# Side-chain replacements in a nanobody against a LAGLIDADG domain protein

The target is a Calditrichota protein containing a LAGLIDADG homing endonuclease domain, and the sequence used may be just one domain of it. All structures and outcomes here come from computation, and none from experiment.

Target: MTQEQKLQKLIALLESYNIPVKSDRGNFRGGLVRYRDAYYFYMNRKLDVDAKIRLIEREFKNWPLESEEGQRVLQQLLEQPVS

Starting nanobody: QVQLVETGGGLVQAGGSLRLSCAASGNISSFKLLGWYRQAPGKQRELVAAILAKGVTVYADSVQGRFTISRDNAKNAVYLQMNSLTPEDTAVYFCNAANPASPISGKSYNYWGQGTQVTVSS

Backbone model:
Amino acid sequence: MTQEQKLQKLIALLESYNIPVKSDRGNFRGGLVRYRDAYYFYMNRKLDVDAKIRLIEREFKNWPLESEEGQRVLQQLLEQPVS
Amino acid sequence: QVQLVETGGGLVQAGGSLRLSCAASGNISSFKLLGWYRQAPGKQRELVAAILAKGVTVYADSVQGRFTISRDNAKNAVYLQMNSLTPEDTAVYFCNAANPASPISGKSYNYWGQGTQVTVSS
């Protein structure tokens, strides 16, 4: 699995938890943002793929997934080798 | 409330194929985490395959390239096509459908089937 593929699977996992992922420009790195009654995950467009992956992994560490099934999917993604 | 029923298990020789089906009693189109899990005797239940948002799939390393998960929202069903089976694939296979909660949204839903036995003989 390439790093780009890993990034796309991590994004899909966030979206499975009803957190839309947005890429945008600006003087910020990114992370989980609350706006009114919803959460959004923002990533600076300038981040490379590895930096985006680390940003998402950090957020999962700070926000425990509610379901054991989501945790198992996350663990599988973190353990898959780079091809 | 959604009930899940697995079918398609059975006895098959090594190298053979099976297709598991998971029929849901309710609408699964809104479920954003669907999966197949398996449990062999004396082992913990493990992820086999999952479908995430936008149809993105994840597979366990041991089944990658041999198994294919899919969904059919019109039929309220989830499938697992299993090819090139080995005795190490012998297990009870469980279907799972979940709507996990976000950090601020209220309710999560998580449903399991009762399982179907798959036995692969050498």

Numbering runs sequentially along each chain, without an antibody numbering scheme. The binder's CDR1 and CDR2 lie along the target helix bearing K9, A12, E15 and S16. Its framework meets a helical surface around target E69 and V73, while CDR3 reaches target Y17 and the patch from R34 to Y39. Each step is compared with the working design, the best so far.

## Step 1: K32V, L52Y, N96D

Modeled together, K32V, L52Y and N96D appear to impair binding severely. Originally, binder K32 hydrogen-bonds to target S16 and N18, L52 rests against target A12, L13 and V73, and N96 touches target E69. A bulky ring at 52 or an acid beside E69 could be responsible, but the variant has no reliable placement to inspect.

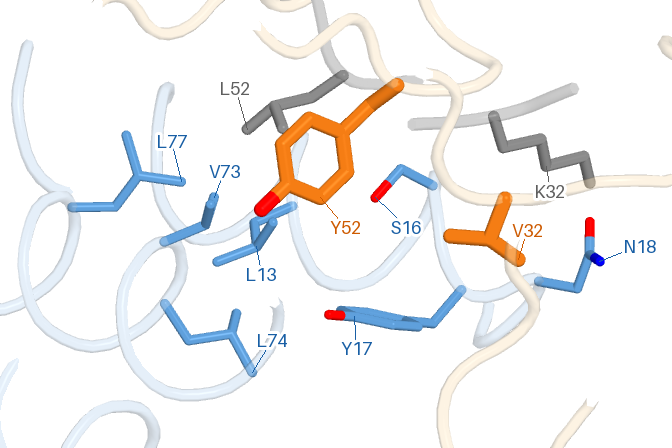
Binder L52Y and K32V near target L13, S16, N18 and V73, with old side chains gray, new ones orange and target residues blue. In every panel, a dashed line is a polar contact in that particular model; the discussion ignores those that don't recur across predictions.

## Step 2: T57V, I104V, N110G

T57V, I104V and N110G bring essentially no predicted change in binding. Binder 57 keeps its backbone hydrogen bond to target K9. V104 gives up most of isoleucine's contact with target R34, D37, A38 and Y39, and G110 loses a hydrogen bond to E69. A new salt bridge from binder R45 to target E68 may compensate. The starting design stays.

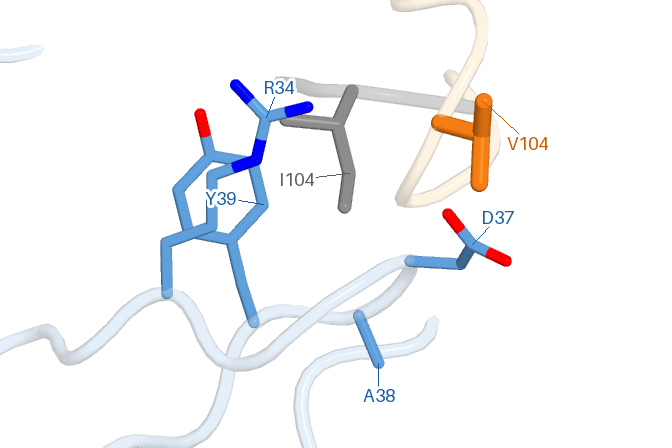
Binder I104V beside target R34, D37, A38 and Y39.

## Step 3: L52W, Y59D

The variant carrying L52W and Y59D has far lower predicted affinity. Binder W52 leaves target A12 and reaches Y17 and L74, while the backbone bond from binder 59 moves from target Q80 to Q76. Binder K32 loses its hold on target S16 and N18, suggesting that the large ring displaces its neighbors.

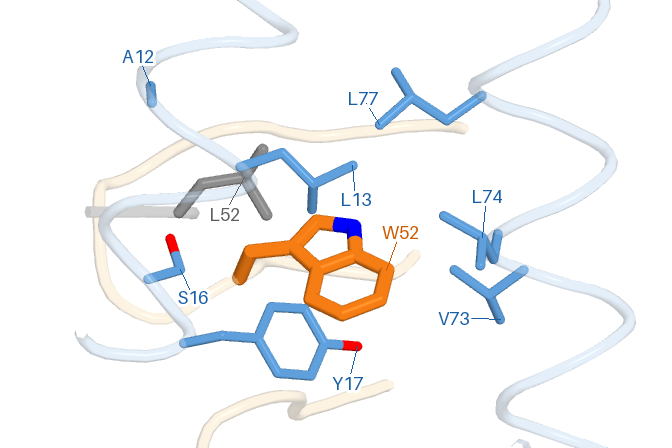
Binder L52W among target A12, L13, Y17, V73 and L74.

## Step 4: Y59R, P100L

With Y59R and P100L in place, predicted binding stays level, so neither is kept. Binder 59 still bonds to target Q80 through its backbone, which may explain the tolerance. L100 touches target Y17 as proline does and adds a backbone bond to N18.

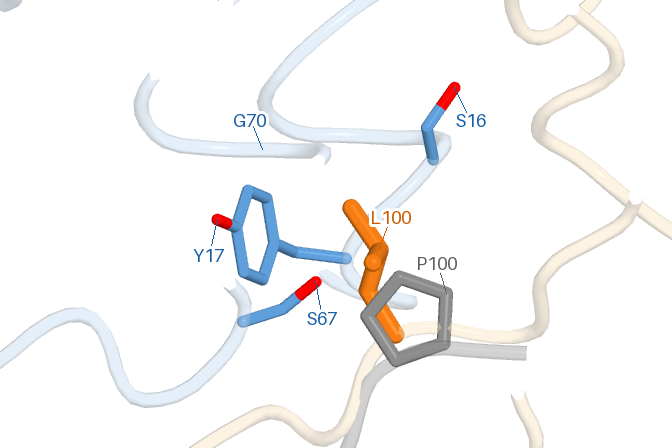
Binder P100L near target S16 and Y17.

## Step 5: K54L, T57V, S108F

In the model, K54L, T57V and S108F weaken binding. Uncharged L54 loses the salt bridge to target E15, and F108 trades a hydrogen bond to target E66 for contact with S67. V57 retains its bond to K9. The E66 bond also disappears in steps 2 and 4, so the salt bridge is the likelier cost.

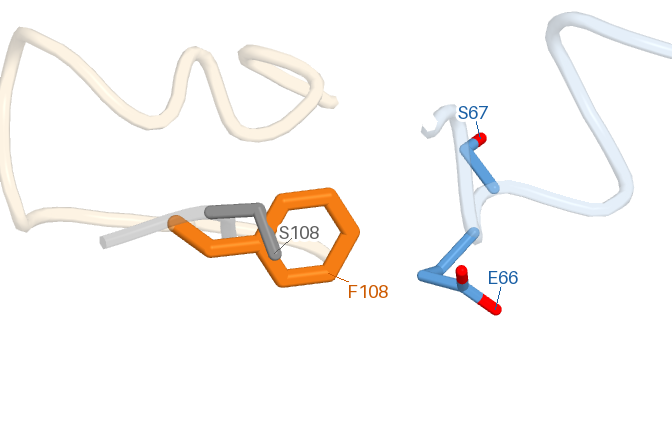
Binder S108F beside target E66 and S67.

## Step 6: L52P, K54T, S108V

The predicted change for L52P, K54T and S108V is a large decrease in binding. No trustworthy complex emerges. Proline may distort CDR2, threonine lacks the charge that pairs with target E15, and valine lacks the hydroxyl that bonds to E66.

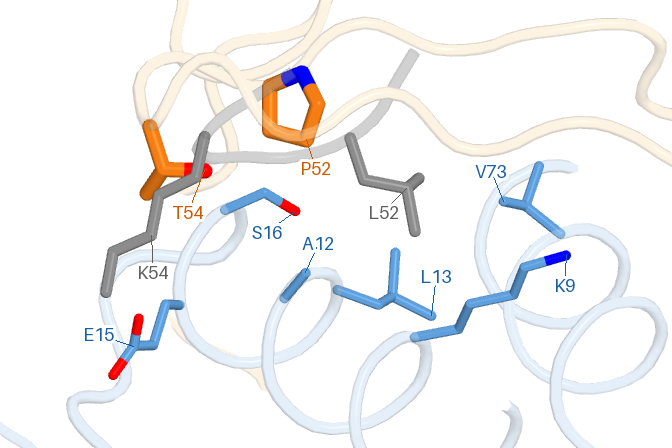
Binder L52P and K54T near target A12, L13, E15 and V73.

## Step 7: T57A, I104D

For T57A with I104D, computed affinity drops far below the working design's. Binder A57 preserves the backbone bond to target K9. D104 gains a salt bridge to target R34 and still touches Y39, but leaves D37 and A38. Since valine is tolerated in step 2, the trouble may be an acid close to D37, although T57A could contribute.

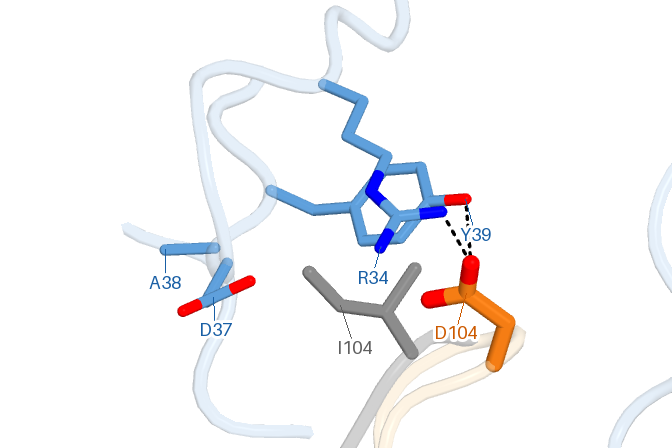
Binder I104D beside target R34, D37, A38 and Y39.

## Step 8: K54R, V56T, V58W

With K54R, V56T and V58W, predicted binding falls sharply, and the binder's position becomes uncertain. Arginine keeps the charge facing target E15. Threonine adds polarity where binder V56 meets target K9 and A12, and tryptophan may crowd the space V58 occupies beside target Q76 and L77.

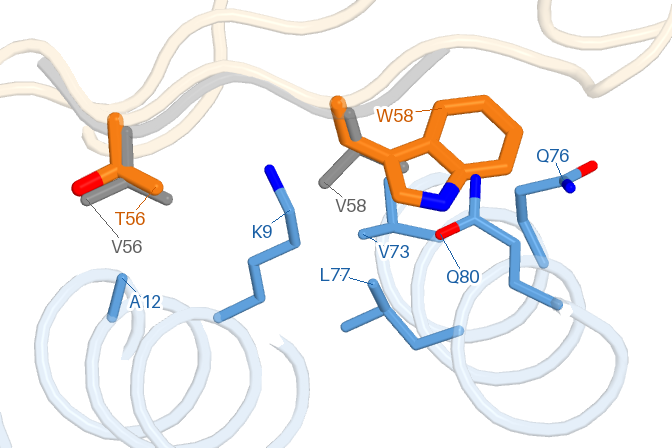
Binder V58W and V56T, overlaid on the earlier design's pose, near target K9, A12, Q76 and L77.

## Step 9: V58D, P103G

V58D and P103G are modeled as reducing binding. Binder D58 forms a salt bridge with target K9 but holds a charge against nonpolar L77. G103 loses proline's contacts with target I19, Y39 and W63. The new ion pair apparently cannot offset these costs.

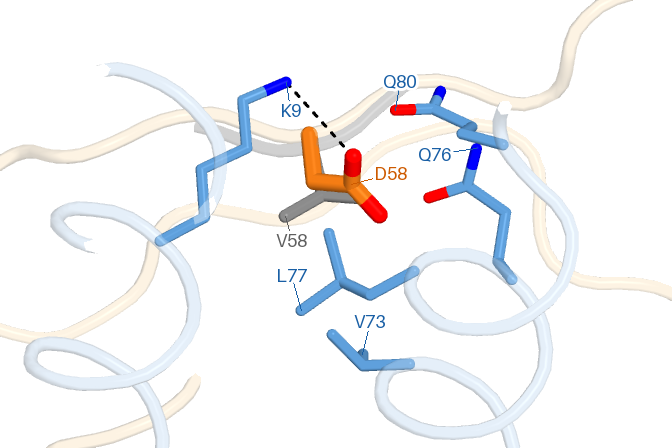
Binder V58D near target K9, Q76 and L77.

## Step 10: N96F, A101L

The computed effect of N96F and A101L is weaker binding. Binder F96 still touches target E69 but offers it no polar partner, and L101, like alanine, only grazes the target. Binder L52 loses target V73, so the added bulk may disturb the fit elsewhere.

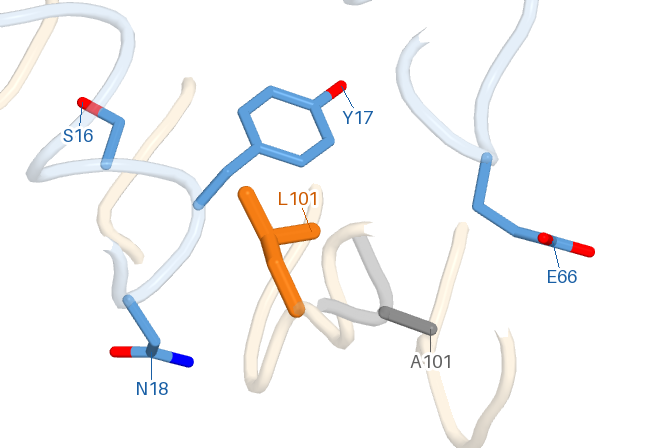
Binder A101L near target Y17, N18 and E66.

## Step 11: A53V, N96K, A98Y

The variant with A53V, N96K and A98Y gains predicted affinity and becomes the working design. Binder V53 keeps its backbone bond to target S16 while nestling against A12, E15 and S16. K96 adds a salt bridge to target E69, and Y98 reaches Y17, where alanine has no lasting contact. Each is a plausible contributor. The binder also shifts, giving up framework contacts with target R72.

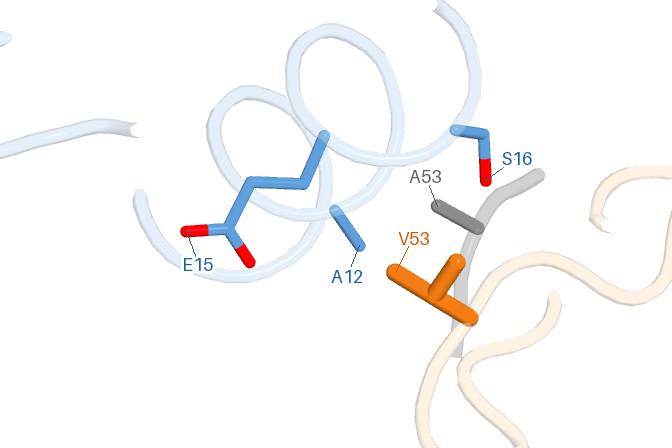
Binder A53V against target A12, E15 and S16.

## Step 12: V58I, N99Q

With V58I and N99Q in place, predicted binding rises, and both are carried forward. In the shifted pose, binder V58 touches target K9; the longer isoleucine also reaches L77. Neither residue at 99 makes persistent contact, so better nonpolar filling at 58 is the simplest explanation.

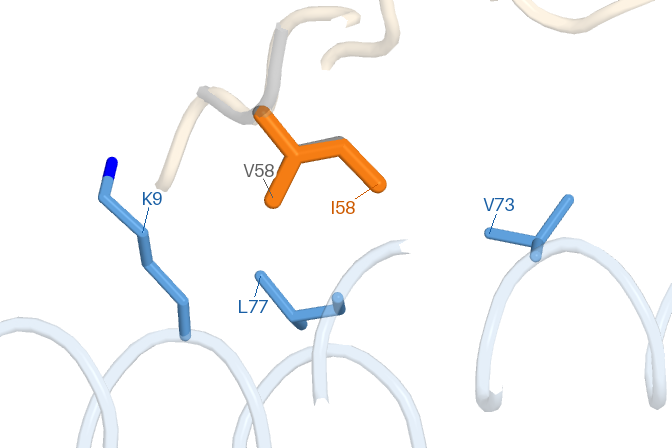
Binder V58I near target K9, V73 and L77.

## Step 13: L33G, L52G

L33G and L52G appear in the model to weaken binding greatly. Binder L33 now lies against target Y17, and L52 against A12, L13 and S16. The glycines merely brush this helix, and the binder adopts a different pose, probably for lack of nonpolar support.

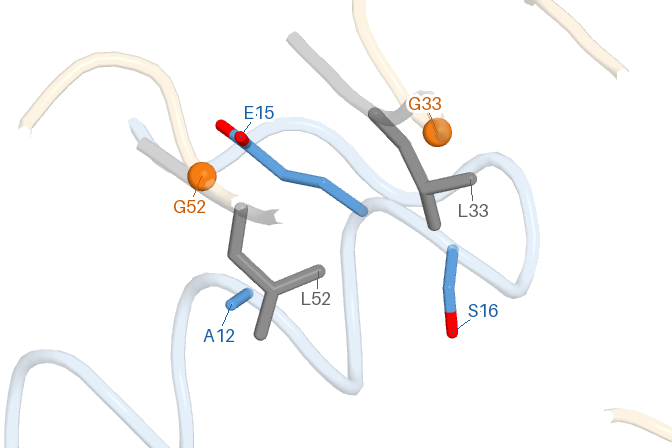
Binder L52G and L33G near target A12, E15 and S16, with the earlier binder overlaid on the variant's pose.

## Step 14: V56F, I58L

V56F and I58L produce a large predicted decrease in binding. Binder F56 exchanges target K9 for Q8 while keeping A12, and L58 retains L77 but also loses K9. Both replacements remain hydrophobic, suggesting that shape matters around K9.

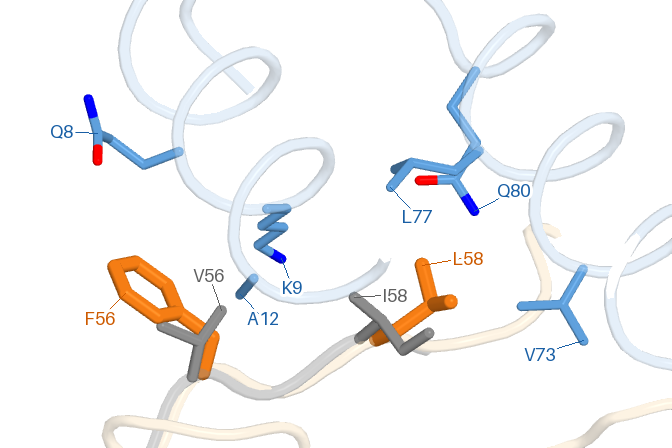
Binder V56F and I58L near target Q8, K9, A12 and L77.

## Step 15: L52Y, K96H, Y98L

Predicted affinity with L52Y, K96H and Y98L is far below the working design's, with no dependable docking. Tyrosine may overfill leucine's site at target A12 and L13. Mostly neutral histidine is a poor substitute in the salt bridge to target E69, and L98 removes the ring touching Y17 and the hydroxyl bonding to E66.

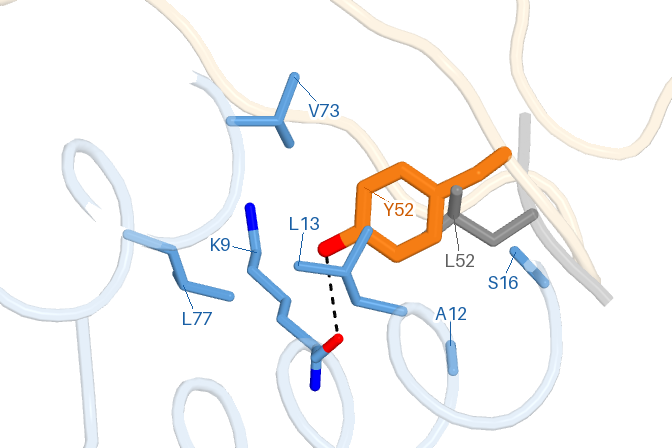
Binder L52Y near target A12, L13, S16 and V73.

## Step 16: Y98F, P103S

With Y98F and P103S, predicted binding rises, and both join the working design. Binder F98 keeps target Y17 while surrendering the hydrogen bond to E66. P103 has no stable contact in the current pose, whereas serine hydrogen-bonds to target D37. Neighboring I104 gains backbone bonds to D37 and contact with R34, suggesting a better-seated CDR3.

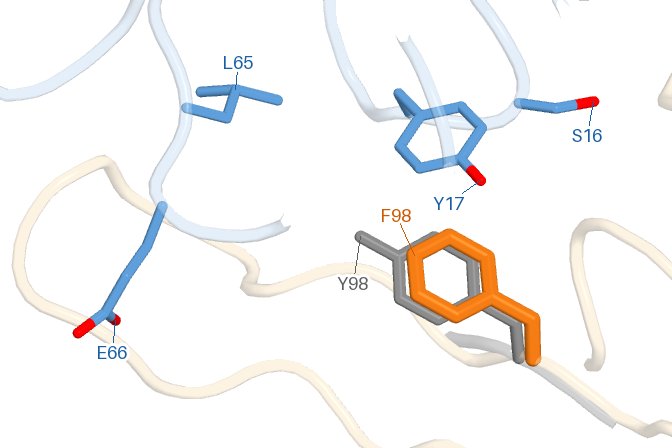
Binder Y98F near target Y17 and E66.

## Step 17: K54H, S103T

As modeled, K54H and S103T leave binding about the same and are not kept. Binder H54 replaces the salt bridge to target E15 with a hydrogen bond, and T103 preserves serine's hydroxyl bond to target D37. Retaining both polar partners probably explains the tolerance.

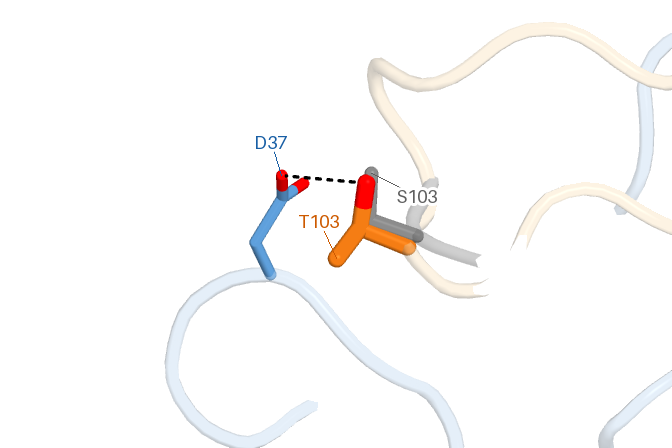
Binder S103T beside target D37.

## The final design

The best design is that of step 16: QVQLVETGGGLVQAGGSLRLSCAASGNISSFKLLGWYRQAPGKQRELVAAILVKGVTIYADSVQGRFTISRDNAKNAVYLQMNSLTPEDTAVYFCKAFQPASSISGKSYNYWGQGTQVTVSS

It differs from the start by A53V, V58I, N96K, A98F, N99Q and P103S. Its predicted binding is far stronger, and its interface is modeled with confidence.

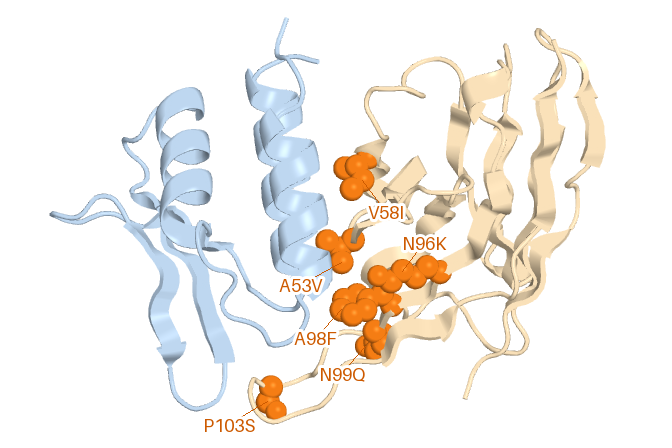
The final complex, with the target pale blue, the binder pale orange and side chains that differ from the start as orange spheres.

## What this target wants from a binder

The predictions favor compact nonpolar side chains along the target surface formed by K9, A12, L13, S16 and L77: binder L52, V53, V56 and I58. Backbone bonds from binder 32, 53, 57 and 59 support this contact. Target E15 suits a hydrogen-bond donor at 54, such as lysine or histidine. Target Y17 suits an aromatic ring at 98, and D37 a small hydroxyl side chain at 103, followed by nonpolar I104. Lysine at 96 arrives with a predicted gain, although its salt bridge to E69 is absent from the final model.

The predictions disfavor aromatic rings at 52, 56 and 58, glycine or proline at 52, and acids at 58, 96 and 104, even where a salt bridge forms. Because every step combines replacements, these preferences remain inferences about individual positions.